The target is a LysR family transcriptional regulator substrate-binding protein from Eubacteriales.

Target sequence: MSFLSKCIVEFQEEYPQVRFEIYSAIADDIKEKLEKGTLDIGLLCEPVDIARYDFIRMPFKERWGVLVRKDSKIAHKSTVTPKDLSGLPLLMAKRELVRSELASWFGDYYDGLHVTAMYNLGINASTMVRSKVGSALTIDLGVFYEDLCFIPLNPGLETGSVLVWKKSQMLPAAARRFVEYTQMAVRNKRSNG

Starting binder sequence: MTEQDMRNIVDAYKEIVKQNPHETDHEVYLWRVTRAAAERLQRMLDAAPELAHVRVTVEYEPP

This is the structural model for those sequences.
Amino acid sequence: MSFLSKCIVEFQEEYPQVRFEIYSAIADDIKEKLEKGTLDIGLLCEPVDIARYDFIRMPFKERWGVLVRKDSKIAHKSTVTPKDLSGLPLLMAKRELVRSELASWFGDYYDGLHVTAMYNLGINASTMVRSKVGSALTIDLGVFYEDLCFIPLNPGLETGSVLVWKKSQMLPAAARRFVEYTQMAVRNKRSNG
Amino acid sequence: MTEQDMRNIVDAYKEIVKQNPHETDHEVYLWRVTRAAAERLQRMLDAAPELAHVRVTVEYEPP
Repeated sequence: MSFLSKCIVEFQEEYPQVRFEIYSAIADDIKEKLEKGTLDIGLLCEPVDIARYDFIRMPFKERWGVLVRKDSKIAHKSTVTPKDLSGLPLLMAKRELVRSELASWFGDYYDGLHVTAMYNLGINASTMVRSKVGSALTIDLGVFYEDLCFIPLNPGLETGSVLVWKKSQMLPAAARRFVEYTQMAVRNKRSNG
Repeated sequence: MTEQDMRNIVDAYKEIVKQNPHETDHEVYLWRVTRAAAERLQRMLDAAPELAHVRVTVEYEPP
């Protein structure tokens, strides 16, 4: 996230008239908006369908964890294991690919999980956590919550992020320039002097 | 799924609807719950006028 934020700020210095709308959403919502044309560029967790989308792989990884109320019993832990989570009410993302990564991570515990509800939007997940529906399995977006905390998984689970847009779609000029700018920024990050 | 779980979901959706007043399609997504539990949650949603448009969806993904 900080890498992409820097790209946006630097891009805006050269193109101050461009406005950005940033969507923090799960992959299915972002893909729907891309297909409808209401979103030009999205940020998704890997994997991505390379037959449908062009992409730039971000030079950072997102880590998985659980978003919990600070007043819950599990909030004191520095990390959480499959066993720690197996007895708790959980919220999981509706996206199939996300569930597949989590299923592999949980191993034998997966089929016995107490999944109270599923979410398709990250903002709805935080509201459900506050309302005691459950603890939400999600990626660390770096968002500060006064009443919630994020606890990483143990063993750790990370996923790559990609900036994506529809293959063969003519991007608006501002979006195309941002893609080109971001591609250069990623190349420079590789330290190829 | 417990009665307290259902009450918590209702409370969450009151906030979700309030936070997103322009959204017309709100759904509660449940996984591997009994039909009776889903129907009871739907009745609880229907009893709250601000949630009358919220629909319960259940997924029974094959093992």

Nothing here was measured: every structure and every effect on binding is a model's prediction.

## Round 1: A12G/W31A

What is your best estimate: does A12G/W31A strengthen, weaken or preserve binding? It weakens it greatly, by this estimate.

In the starting design, A12 on the binder's first helix rests against target M128, while W31 on its first strand lies against target Y110, V115 and M118. The variant cannot be placed on the target with confidence. Glycine tends to loosen a helix, and alanine gives up tryptophan's broad ring, so either mutation could be responsible. The starting sequence remains the working design.

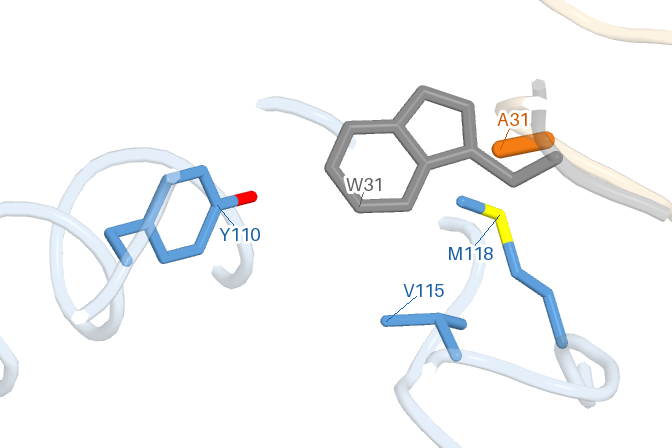
W31A is shown with target Y110, V115 and M118, with the old side chain gray, the new one orange and target residues blue. In every panel, a dashed line is a polar contact in that particular model; the text counts only contacts that most of the models share.

## Round 2: Y29D

Is binding preserved in the Y29D variant? It is predicted to be preserved and improved.

Y29, on the binder's first strand, touches target K94, M118 and N120 and makes a backbone-to-backbone hydrogen bond with M118. Aspartate gives up N120, keeps the rest and adds a salt bridge to K94. Binder E27 also pairs with K94, while binder E59 lets go of it, and binder L30 meets target A117. Negative charge beside the lysine plausibly helps. Y29D enters the working design.

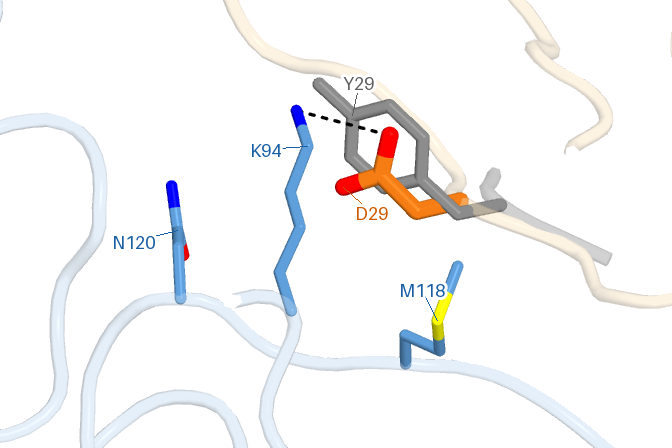
Y29D is shown with target K94, M118 and N120.

## Round 3: N8K

Assume N8K were introduced. Is binding predicted to drop? Yes, and steeply.

N8, on the first helix, touches target K132 and V133 and hydrogen-bonds to the K132 backbone. Lysine stays against both residues but loses the bond. Binder R32 also loses its hydrogen bond to the target's D111 backbone, and binder E59 its salt bridge to target R99. The short amide probably suits this backbone better than a long chain that brings positive charge near another lysine. N8 stays.

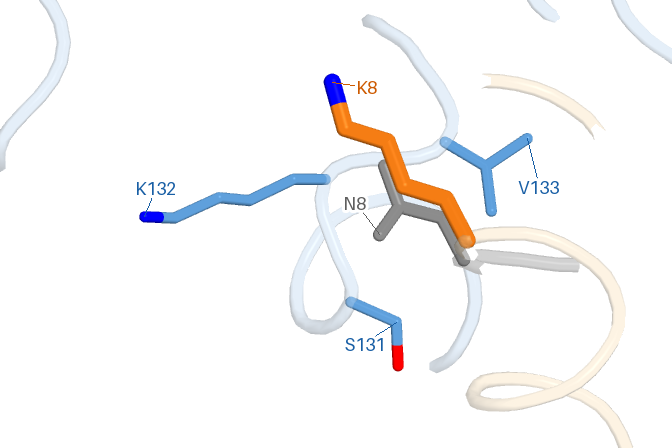
N8K is shown with target S131, K132 and V133.

## Round 4: E27D/E61D

Is E27D/E61D a gain-of-affinity change? No, it sharply reduces predicted affinity.

E27, on the first strand, forms a salt bridge with target K94, whereas E61, on the second, has no lasting target contact in the working design. Both mutations keep the charge and shorten the side chain by one carbon, yet no reliable binding arrangement emerges. Lost reach toward K94 may matter, as may aspartate's poorer fit to strands, but the two mutations cannot be separated. Both glutamates are kept.

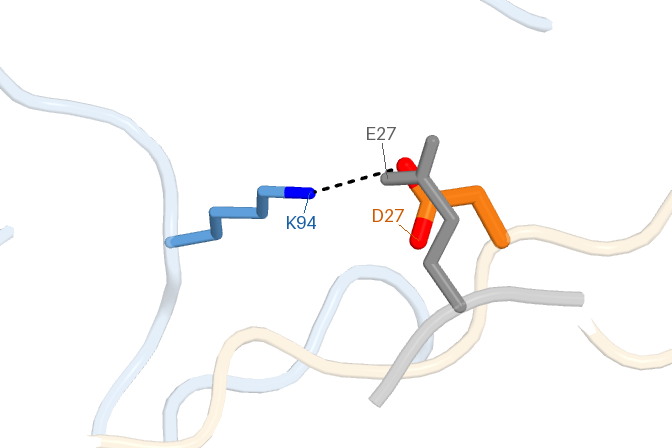
E27D is shown with target K94.

## Round 5: A12Q

What is the verdict on A12Q: tighter, looser or the same? Much looser, the model predicts.

Binder A12 offers target M128 just a methyl group. With glutamine there, the model cannot settle on a placement for the binder. A longer, polar side chain probably has too little room where the helix meets the methionine. The working design keeps alanine.

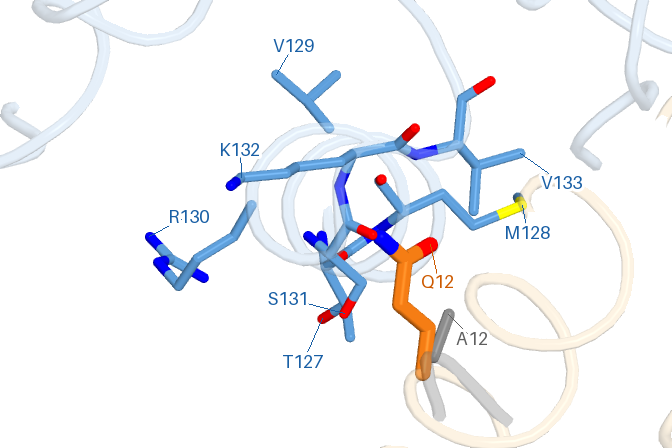
A12Q, laid onto the earlier design's pose, is shown with target residues T127 through V133, including M128.

## Round 6: I9W

Does I9W leave binding unchanged? No, predicted binding goes far down.

I9, on the first helix, sits against target V133. Tryptophan keeps that contact and reaches target A117 and M128, while binder W31 gains contact and a backbone hydrogen bond with target T116. However, binder N8 loses its hold on target K132 and V133, including its hydrogen bond. The bulky ring may lever this part of the helix away, so the added contacts come at a price. I9 is retained.

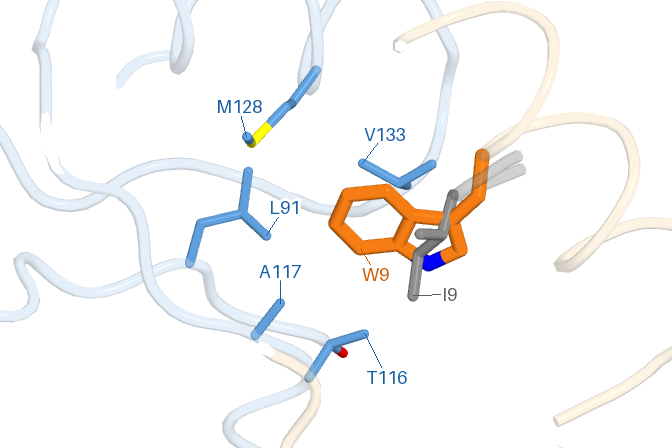
I9W is shown with target L91, T116, A117, M128 and V133.

## Round 7: W31Y

Would you estimate that W31Y strengthens, weakens or preserves binding? It weakens it, by this estimate.

Binder W31 spans target Y110, V115 and M118, but tyrosine reaches only V115. Its neighbors suffer too: binder L30 leaves target A117, and binder R32 loses its bond to the target's D111 backbone. Being aromatic is apparently not enough, and this largely nonpolar patch seems to need the breadth of tryptophan's fused rings. W31 stays.

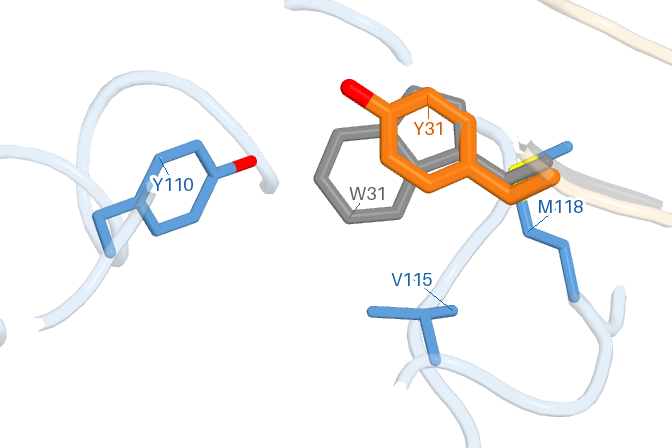
W31Y is shown with target Y110, V115 and M118.

## Round 8: D29N

Is binding preserved in the D29N variant? No, it is predicted to be reduced.

Asparagine is close to aspartate in size but has no charge. It keeps the contact and backbone hydrogen bond with target M118, yet loses all contact with target K94. The binder's E27 salt bridge to K94 goes too, along with L30's contact with target A117 and W31's with target Y110. A side chain this short may need charge to engage the lysine and steady the strand. The working design keeps D29.

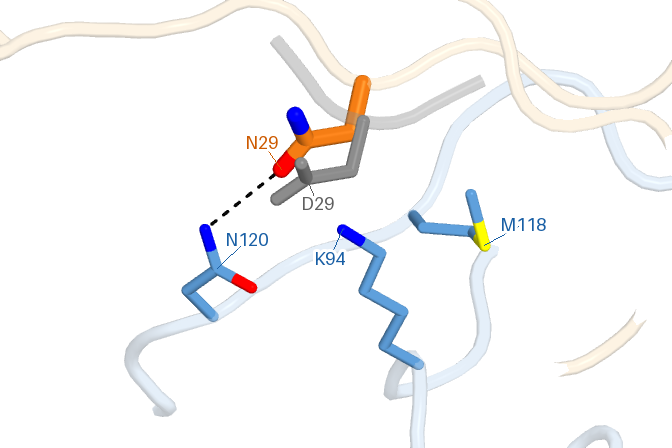
D29N is shown with target K94, M118 and N120.

## Round 9: E15D/N20E

Suppose E15D/N20E were introduced. Is binding predicted to drop? Yes, by a wide margin.

E15, on the first helix, lies against target T127, and the shorter aspartate only grazes T127 and S131. N20, in the binder's following loop, brushes target N124, whereas glutamate finds no stable partner. The binder also shifts on the target. Weaker contact around this end of the helix could explain the loss, though neither mutation can be blamed individually. Neither is kept.

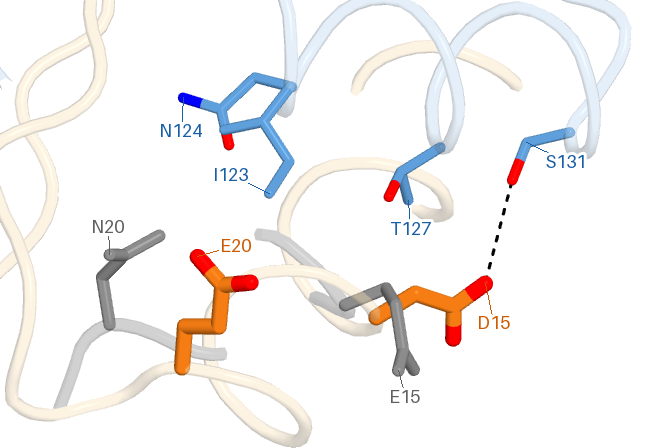
E15D/N20E is shown with target I123, N124, T127 and S131.

## Round 10: A12E

Is A12E a gain-of-affinity mutation? No, predicted affinity falls heavily.

As with glutamine, replacing the methyl group that faces target M128 leaves the binder's position uncertain. Glutamate would also put a charge against a nonpolar side chain. Since neutral glutamine fares badly too, size is probably a problem whatever the charge. A12 stays.

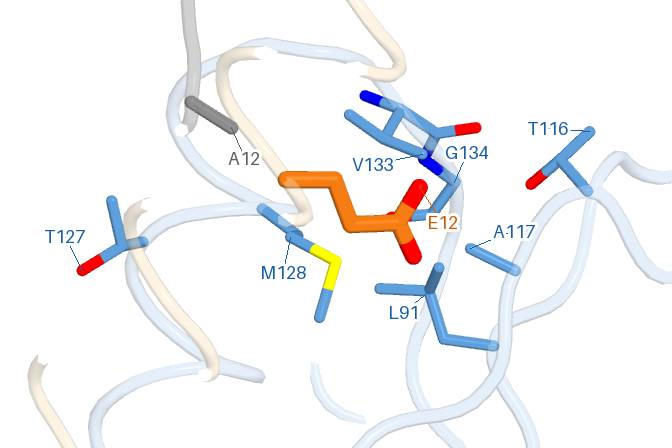
A12E, laid onto the earlier design's pose, is shown with target L91, T116, A117, T127, M128, V133 and G134.

## Round 11: D5H

Tighter, looser or the same: what is the verdict on D5H? Looser, according to the prediction.

D5, early in the first helix, makes only glancing contact with target H114 and T116. Histidine settles against target T116 and V133, while binder L30 loses target A117. These contacts do not clearly explain the decline, but closer contact at one position evidently need not improve the whole design. D5 is retained.

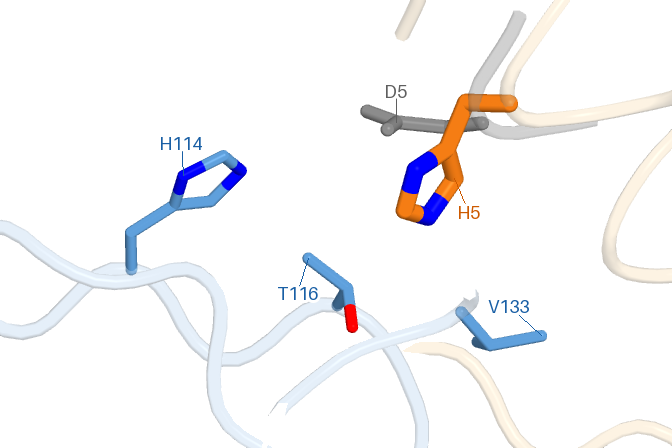
D5H is shown with target H114, T116 and V133.

## Round 12: I9F/Y13R

Does I9F/Y13R leave binding unchanged? No, it is predicted to go down dramatically.

Binder I9 and Y13, a helical turn apart, cover target V133 and M128 respectively. The variant has no dependable placement on the target. Phenylalanine may crowd position 9, as tryptophan seems to, and arginine swaps an aromatic ring for a charged chain beside methionine. Either could upset this nonpolar face, and both are discarded.

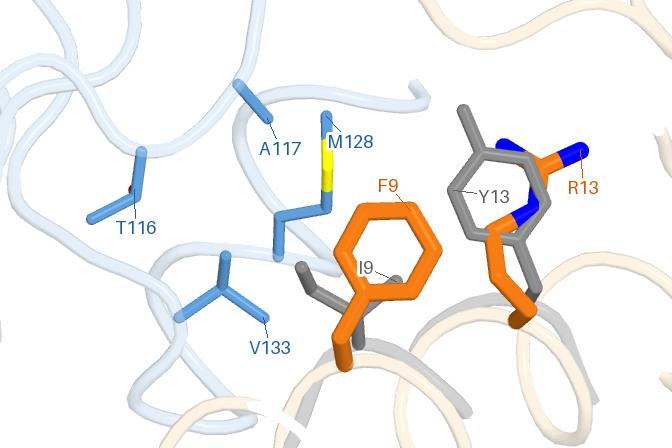
I9F/Y13R is shown with target T116, A117, M128 and V133.

## Round 13: A12S

By your best estimate, does A12S strengthen, weaken or preserve binding? The estimate is that it weakens it.

Serine still touches target M128, and the penalty is milder than for glutamine or glutamate. With that contact intact, the explanation is uncertain. Serine is probably small enough to fit, but its hydroxyl may be unwelcome beside methionine, and it favors helices less than alanine does. The working design again keeps A12.

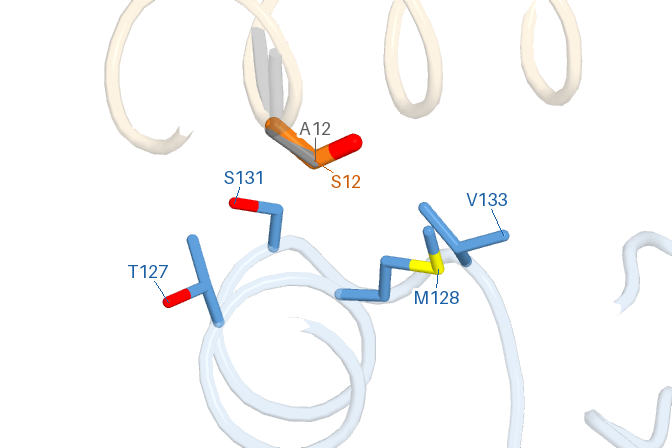
A12S is shown with target T127, M128, S131 and V133.

## Round 14: E23Q/A37V

Is binding preserved in the E23Q/A37V variant? Preserved and improved, the model predicts.

Position 23 lies in a binder loop and position 37 in the second helix, and neither holds a contact with the target before or after. The differences appear elsewhere: binder M1 and D5 settle against target T116, and D5 hydrogen-bonds to target H114. Meanwhile, binder L30 leaves target A117, and binder E59 loses its salt bridge to target R99.

Removing a charge or adding nonpolar bulk may subtly alter how the binder sits, but any such effect is indirect and cannot be credited to one mutation. Both join Y29D in the working design.

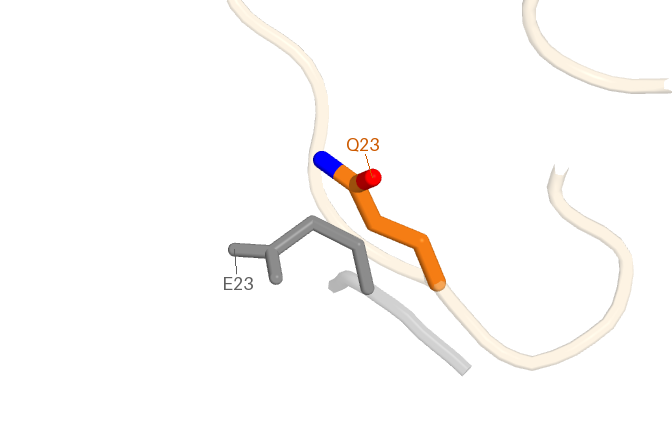
E23Q is shown with no target residue close enough to be drawn.

## Round 15: I16F

Assume I16F were introduced. Is binding predicted to drop? Yes, a large drop is predicted.

I16, on the first helix, nestles against target N124, T127 and M128. Phenylalanine keeps these and adds target I123, and binder E59 meets target M118. However, binder D5 and Q19 lose their hydrogen bonds to target H114 and T127 respectively, and binder R32 loses a salt bridge to target D111. Much as at position 9, a larger ring seems to gain local contact while disturbing polar pairings elsewhere. I16 stays.

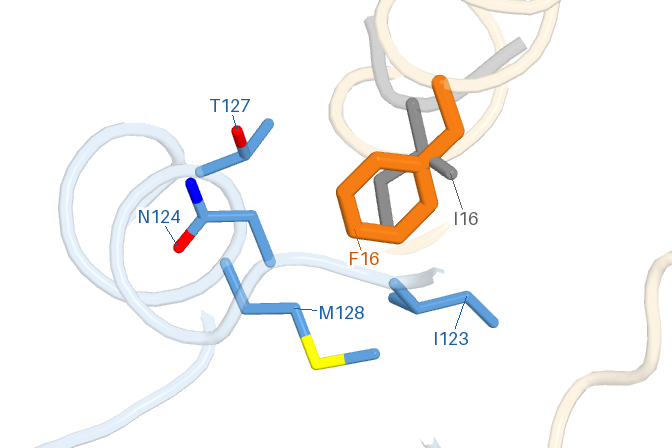
I16F is shown with target I123, N124, T127 and M128.

## Round 16: D29Y

Is D29Y a gain-of-affinity mutation? No, predicted affinity is essentially unchanged.

The restored tyrosine touches target K94, M118 and N120, keeps the backbone bond to M118 and hydrogen-bonds to N120. The salt bridges from binder D29 and E27 to K94 disappear, but the N120 interactions may compensate. Aspartate's advantage in round 2 thus does not recur alongside E23Q/A37V, which suggests that it is context-dependent. Both aspartate and tyrosine engage K94, which asparagine does not. The working design keeps D29.

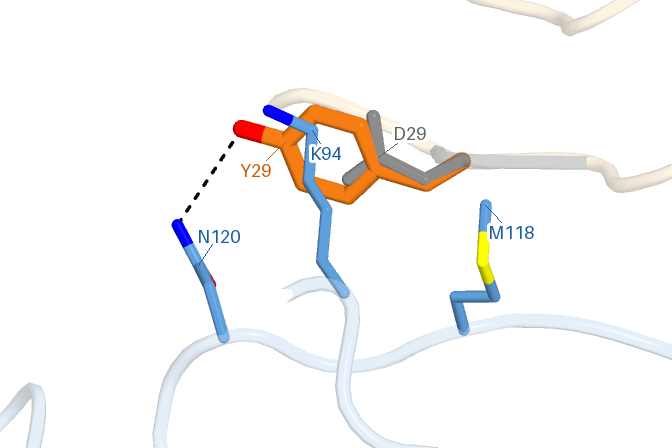
D29Y is shown with target K94, M118 and N120.

## What the target wants from a binder

The best design overall is Y29D/E23Q/A37V. It is predicted to bind far better than the starting design, and its interface is modelled with confidence.

Final binder sequence: MTEQDMRNIVDAYKEIVKQNPHQTDHEVDLWRVTRAVAERLQRMLDAAPELAHVRVTVEYEPP

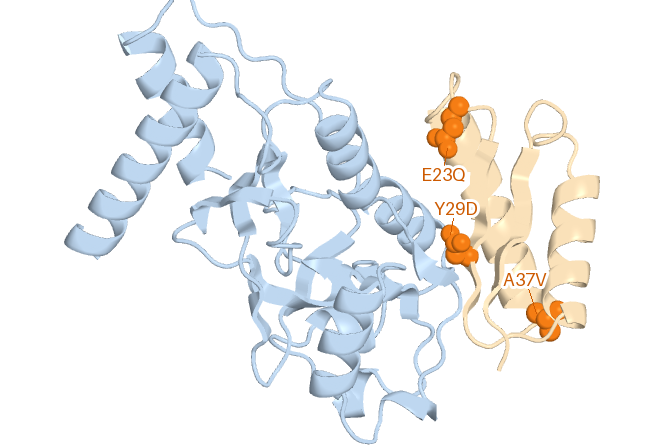
The whole final complex is shown with the target pale blue, the binder pale orange and the side chains that differ from the start as orange spheres.

Along the binder's first helix, the predictions favor a close, mostly nonpolar fit to target M128 and V133: alanine at 12 and isoleucine at 9 and 16. Y13 also covers M128, though it was never changed alone. Hydrogen bonds flank this patch, from binder N8 to the target's K132 backbone, D5 to target H114 and Q19 to target T127.

On the first strand, they favor tryptophan at 31, which in the final design spans target M92, Y110, V115 and M118. Position 29 bonds to the M118 backbone and does best with a side chain that also engages target K94, either aspartate or tyrosine. Salt bridges complete the final interface, from binder E27 and D29 to target K94, R32 to target D111 and E61 to target R99.

The predictions argue against larger or polar residues at 12, bulky rings at 9 and 16, lysine at 8, histidine at 5, a smaller side chain at 31 and asparagine at 29. They also counsel caution in shortening the binder's glutamates, although that was tried only in paired mutations. Above all, they favor keeping the whole network intact over adding contact at any one position.